Designing an antibody Fv against a GCN5-related N-acetyltransferase

The target is a GCN5-related N-acetyltransferase, or possibly one domain of it. Its site is a helical surface rich in charged side chains.

Target sequence: MKEIEVIHSIRKFNRNYVRSIGLLEKSFLNTGYSLTESHILYIVKEQGKTTATEINKVLNLDEGYLSRIIKKLISNSILTKEKSKDDKRIFKISLTEKGIKEQQKLDDLSSDSVAGIISHLSLPEQEELAHSFNKIMGLLYGE

Starting Fv: VH: QVQLQESGAEVMKPGASVKISCKATGYYLTSYKVEWMKQRPGGGLEYIGEIYPKDDEIYYNEKFKGKATFTADTSSNTAYMQLSSLTSEDSAVYYCARGYNALDYWGQGTTLTVSS VL: DIELTQSPATLSVTPGDSVSLSCRASQSVDVYLHWYQQKSHEPPRLLIKYADILHSGIPSRFSGSGSGTDFTLSINSVETEDFGMYFCGQSYSLPYTFGGGTKLEIK

The predicted pose of the binder on its target:
Amino acid sequence: MKEIEVIHSIRKFNRNYVRSIGLLEKSFLNTGYSLTESHILYIVKEQGKTTATEINKVLNLDEGYLSRIIKKLISNSILTKEKSKDDKRIFKISLTEKGIKEQQKLDDLSSDSVAGIISHLSLPEQEELAHSFNKIMGLLYGE
Amino acid sequence: QVQLQESGAEVMKPGASVKISCKATGYYLTSYKVEWMKQRPGGGLEYIGEIYPKDDEIYYNEKFKGKATFTADTSSNTAYMQLSSLTSEDSAVYYCARGYNALDYWGQGTTLTVSS
Amino acid sequence: DIELTQSPATLSVTPGDSVSLSCRASQSVDVYLHWYQQKSHEPPRLLIKYADILHSGIPSRFSGSGSGTDFTLSINSVETEDFGMYFCGQSYSLPYTFGGGTKLEIK
């Protein structure tokens, strides 16, 4: 298979999958959150009390852009920040009680969306698809 | 597939203790909270409390504080509820369920009968 | 604790009828209100989550609406397998609470 054929095949998948998971919509799953915002909330849930630096190790976004999103989420009472007890120049970021509920709702709706995408597949086909994604993760990200 | 399987029906004497198990299959127990509910015959559902096995965070409804004790064994993917100092008021069906907000999977229920 | 009041206590209907079940909260639960069905000798089954989102695998004749304190579960054209108990439950604040239920029975 020629290199150009490999590239086009992957680009074809990307175009279809972006549409399937709703990335062309104004908000993620009609929740009023962007995909990036939803991803930030997931990372903060996983890390607990964390910092913008630690969040960005995962996302690798422009620091100014990330700062603006975090500020927006704080202004909406989804995230909170407080000075670190160990170093008062550092702000720790965590989910508020409202943020925890919103993240759980986003997680639940995300699972429903995937269930919808695969609902026409038999159980063996769903397993084959999951194994194929694991193989992709290994090839692209060393996982 | 996701399933919660509870331990079998129990007949107990007043003053005894019982331990109800809730084994998860099809997912890791550490991924969701485990919620516990009580239902008396002809009655509505009553929330006992929850455990988040990821970090052992526990909440007990004040009504059941001292009555119920939650534990989880992540190696066997099983949550437990112990009920102590049983009385006839504890006779009910007990459910475990999975969730954060909505309870999307429920165990089959464990019928507890406390009689002399 | 947030009290959930369901009405009516019993609905007697003929298959093919359309019905609405009410759940009223003693204070706002935002959209953190969920609907469950319980048939005889079975555990509850989730029907509707977050007030109006149909749970995966639930027939489209079920729908939910509302926010805040007043919520409705609707069944369009009741089928024979729909008879049983219906509960609302809130996850807005601990302790979680449930309504007393509405029994849907054949006329």

All structures and binding outcomes here come from computation, not experiment. Numbering is sequential along each chain. Binder residues carry the label VH or VL, and unlabelled residues belong to the target.

The site centres on K101, E102, Q104, K105, D108, L109 and D112. At the start, the Fv engages it mostly through VL, while VH Y100 rests against Q104.

The first variant combines VL I53->V with VL Y92->D and is predicted to be beneficial. In CDR-L2, the smaller valine still packs against L109. In CDR-L3, aspartate keeps the backbone hydrogen bond to K101 and adds a salt bridge to that lysine. The new charge pair is the likelier cause, although neither edit is tested alone. Both are carried forward in the running best.

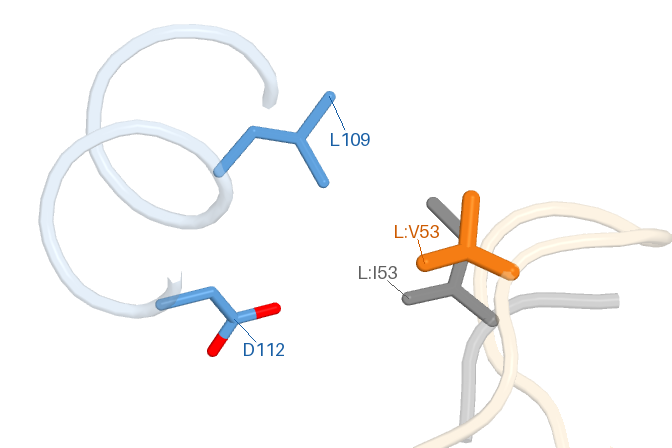
VL I53->V near L109 and D112, with the old side chain gray, the new one orange and target residues blue. Each close-up shows one of several predicted models, with close polar atoms joined by dashes; only those that persist from model to model count as bonds in the text.

VL Y50->S gives a large predicted loss. This CDR-L2 tyrosine lies across K105, D108 and L109 and hydrogen bonds to D108. Serine keeps a hydroxyl but probably lacks both the reach and the broad packing surface. The variant has no reliable modelled pose, so its own contacts are unknown.

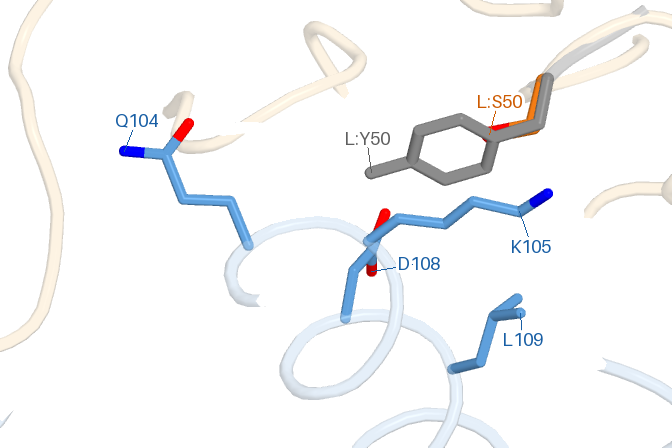
VL Y50->S, overlaid on the earlier pose, with Q104, K105, D108 and L109.

Pairing VH Y100->E with VL Y32->R is predicted to be strongly deleterious. In the running best, VH Y100 in CDR-H3 only grazes Q104, whereas VL Y32 in CDR-L1 packs against K101 and hydrogen bonds to E102. The variant cannot be placed with confidence. Arginine may be repelled by K101, but the glutamate could also contribute.

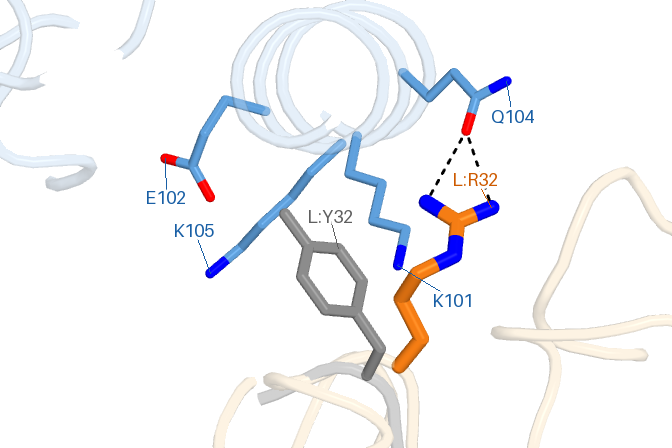
VL Y32->R with K101, E102, Q104 and K105.

With VL Y32->R and VL Y50->R, the predicted loss is large. Arginines might in principle pair with E102 and D108, the tyrosines' hydrogen-bond partners, yet no convincing pose emerges. Those acids sit among lysines, so flexible positive side chains may be poor substitutes for flat, neutral rings.

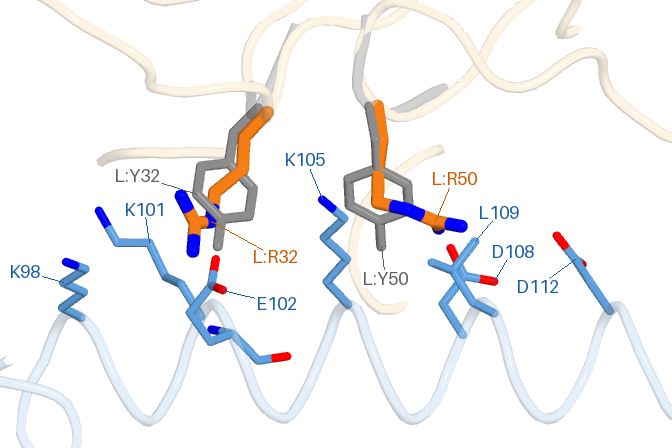
VL Y50->R and VL Y32->R, overlaid on the earlier pose, with K98, K101, E102, K105, D108, L109 and D112.

VH Y100->N together with VL Y50->F is predicted to be strongly deleterious. The first edit replaces a ring that hardly reaches Q104, and the second removes the hydroxyl that bonds to D108. With two edits and no dependable pose, this variant cannot separate their effects.

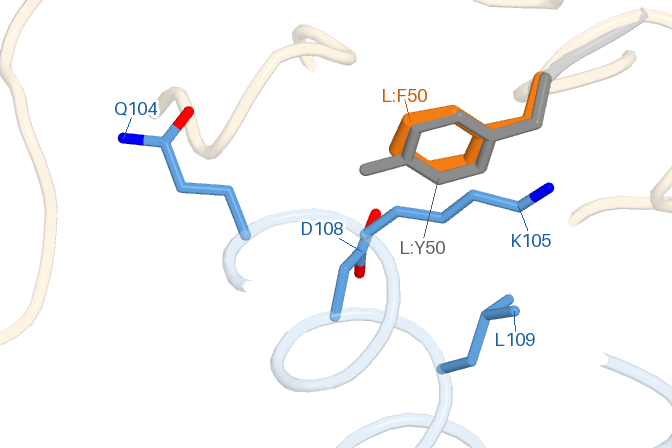
VL Y50->F, overlaid on the earlier pose, with Q104, K105, D108 and L109.

Next, VL Y32->L and VL D92->Y bring a large predicted loss. Leucine cannot supply the side-chain hydrogen bond to E102, and restoring tyrosine in CDR-L3 gives up the salt bridge to K101. The pose is uncertain, but both edits plausibly loosen the hold on this end of the site.

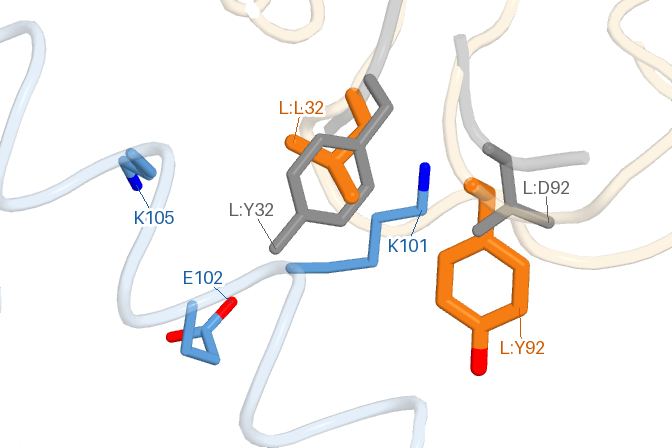
VL Y32->L and VL D92->Y with K101, E102 and K105.

The variant carrying VH Y100->V and VL K49->S is predicted to be strongly deleterious. VL K49 is a framework residue, yet it forms salt bridges with D108 and D112, which serine cannot do. Losing them seems more costly than losing a glancing contact with Q104, though the edits are not separated and no firm pose supports the inference.

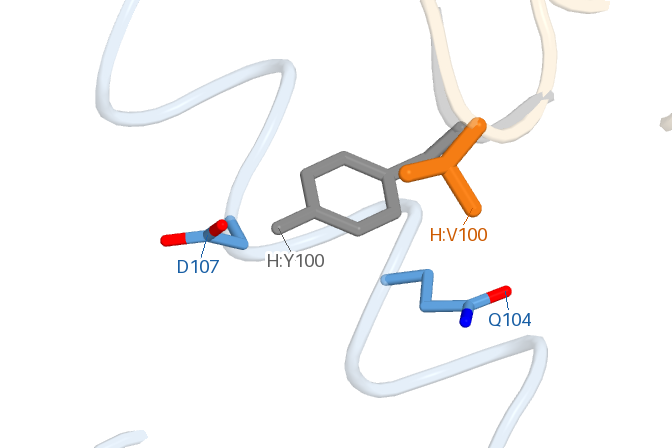
VH Y100->V, overlaid on the earlier pose, with Q104 and D107.

On its own, VL Y50->F produces a large predicted loss. Phenylalanine retains the ring that lies against K105, D108 and L109 and lacks only the hydroxyl, yet the Fv can no longer be placed reliably. This points to the hydrogen bond with D108 as important. The edit is also enough to account for the earlier loss alongside VH Y100->N.

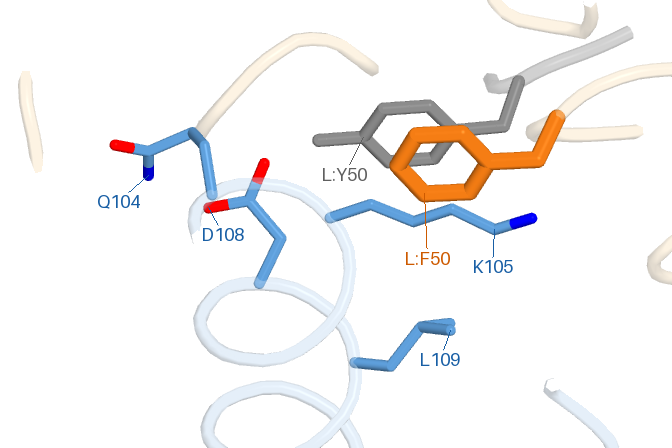
VL Y50->F with Q104, K105, D108 and L109.

Combining VL V31->I with VL Y32->E is predicted to be strongly deleterious. VL V31 in CDR-L1 only brushes K105, and isoleucine is a modest change. Glutamate removes the ring from K101 and may put like charges together at E102. That makes it the likelier cause, although the new contacts are unresolved.

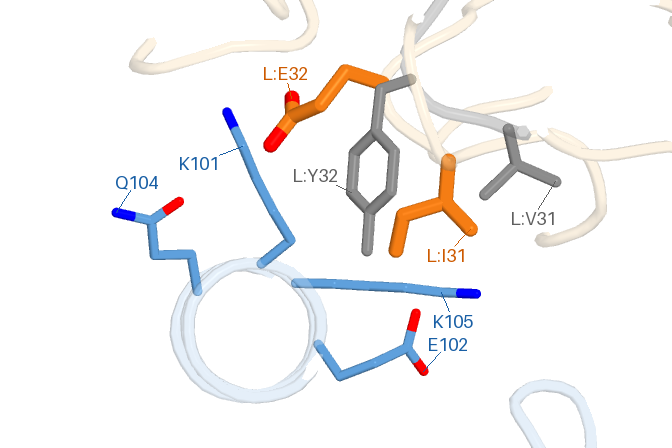
VL Y32->E and VL V31->I with K101, E102, Q104 and K105.

For VL Y50->F plus VL D92->W, the result is a large predicted loss. The edits remove the hydroxyl that bonds to D108 and the charge that pairs with K101, and no trustworthy pose remains. Since the phenylalanine is damaging alone, little can be learned about the tryptophan.

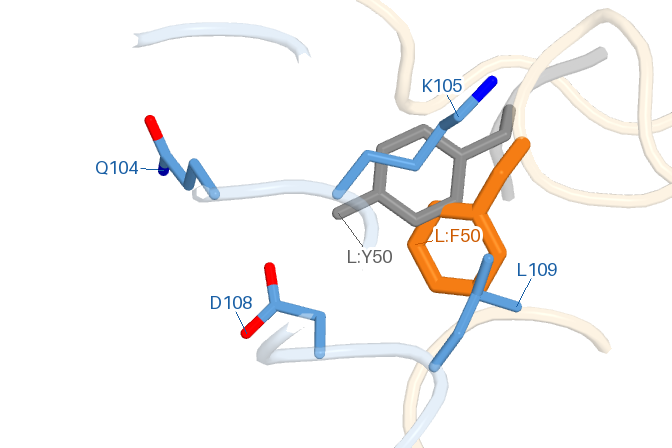
VL Y50->F beside Q104, K105, D108 and L109.

VL V31->L and VL Y50->K together are predicted to be strongly deleterious. Both original residues meet K105, the valine only lightly. Lysine could pair with D108, but it sacrifices the ring and brings positive charge near K105. That is a possible explanation only, as the variant has no reliable pose.

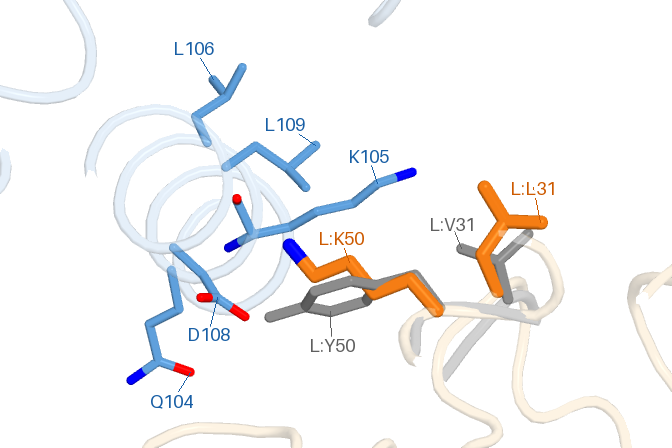
VL Y50->K and VL V31->L, overlaid on the earlier pose, with Q104, K105, L106, D108 and L109.

The pair VL V31->S and VL V53->A is predicted to be neutral. Serine turns a marginal contact with K105 into a hydrogen bond, while alanine gives up most of the packing against L109. A gain and a loss may cancel, or both may matter little. The running best is unchanged.

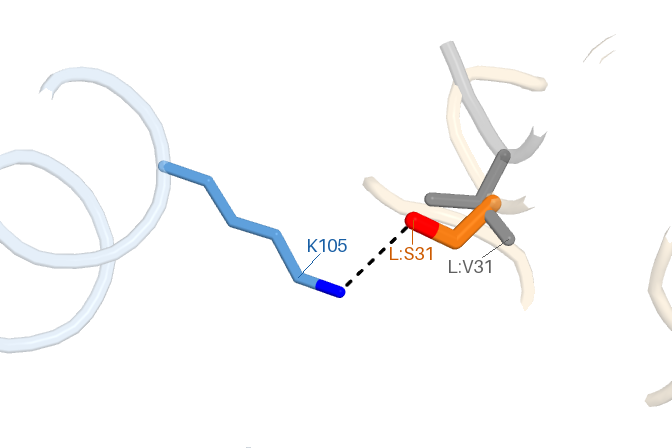
VL V31->S with K105.

The single edit VL Y32->Q is predicted to be deleterious. Glutamine can form hydrogen bonds, but it has no ring to lay against K101, and the pose becomes uncertain. Tyrosine probably suits this position because one fairly rigid side chain both covers the lysine's hydrocarbon stem and reaches E102.

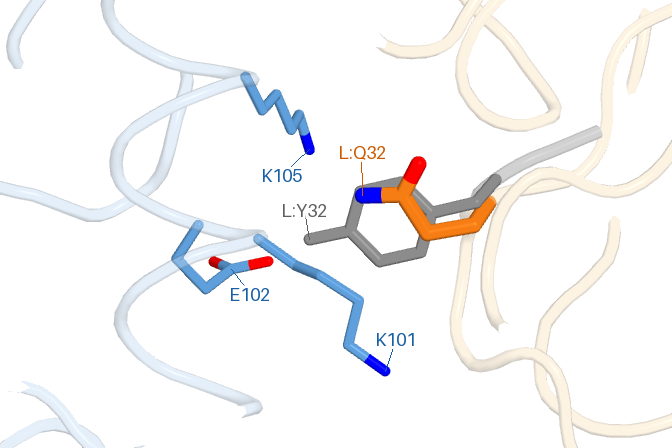
VL Y32->Q with K101, E102 and K105.

In CDR-H3, VH N101->L yields a predicted gain. Asparagine only skims target K101, Q104 and K105, whereas leucine packs against them. These residues have polar tips but hydrocarbon stems, which likely welcome a nonpolar partner. Neighbouring VH Y100 also gains packing and a hydrogen bond with D107, so part of the benefit may be indirect. The edit joins the running best.

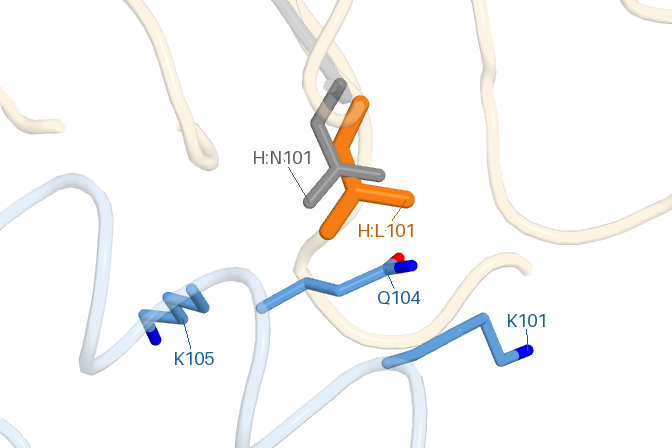
VH N101->L with target K101, Q104 and K105.

VH Y100->N with VL V31->S is predicted to be beneficial. Asparagine trades the tyrosine's contacts with Q104 and D107 for packing and a hydrogen bond at D108. Serine again bonds to K105, this time with VL V53 retained. Small polar side chains appear to suit these charged partners, but neither edit can take sole credit. Both are carried forward.

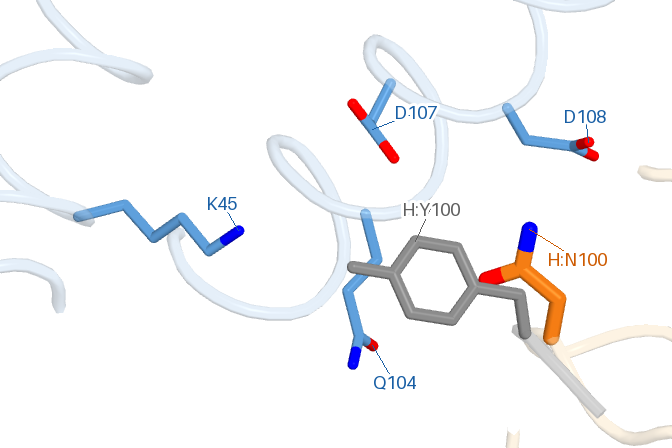
VH Y100->N with K45, Q104, D107 and D108.

This last variant is the best overall, carrying VH Y100->N, VH N101->L, VL V31->S, VL I53->V and VL Y92->D. It shows a large predicted gain over the start, with moderate confidence in the modelled interface.

Final Fv: VH: QVQLQESGAEVMKPGASVKISCKATGYYLTSYKVEWMKQRPGGGLEYIGEIYPKDDEIYYNEKFKGKATFTADTSSNTAYMQLSSLTSEDSAVYYCARGNLALDYWGQGTTLTVSS VL: DIELTQSPATLSVTPGDSVSLSCRASQSVDSYLHWYQQKSHEPPRLLIKYADVLHSGIPSRFSGSGSGTDFTLSINSVETEDFGMYFCGQSDSLPYTFGGGTKLEIK

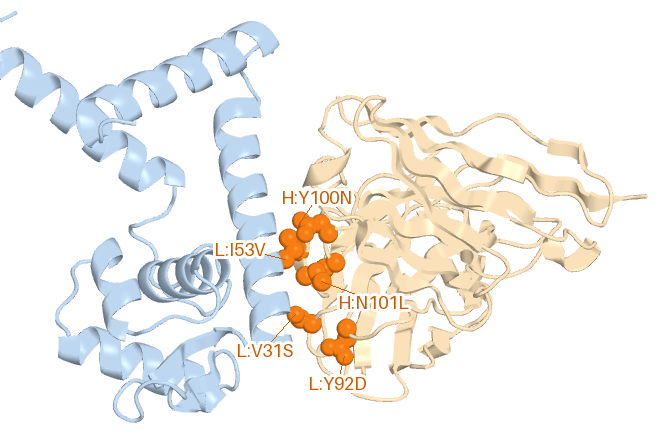
The final complex, with the target pale blue, the binder pale orange and side chains that differ from the start as orange spheres.

The predictions favor a binder that packs against the stems of this helix's charged residues while pairing with their tips. Tyrosine is preferred at VL 32, against K101 and E102, and at VL 50, against K105, D108 and L109, where even the hydroxyl matters. Complementary charges flank these rings: VL K49 faces D108 and D112, and VL D92 faces K101.

Around that core, the predictions favor leucine at VH 101 and, on evidence from paired edits, small polar residues at VH 100 and VL 31 and an aliphatic side chain that reaches L109 from VL 53. They argue against replacing either of these VL tyrosines, even with a charge that looks complementary, and less directly against giving up the salt bridges.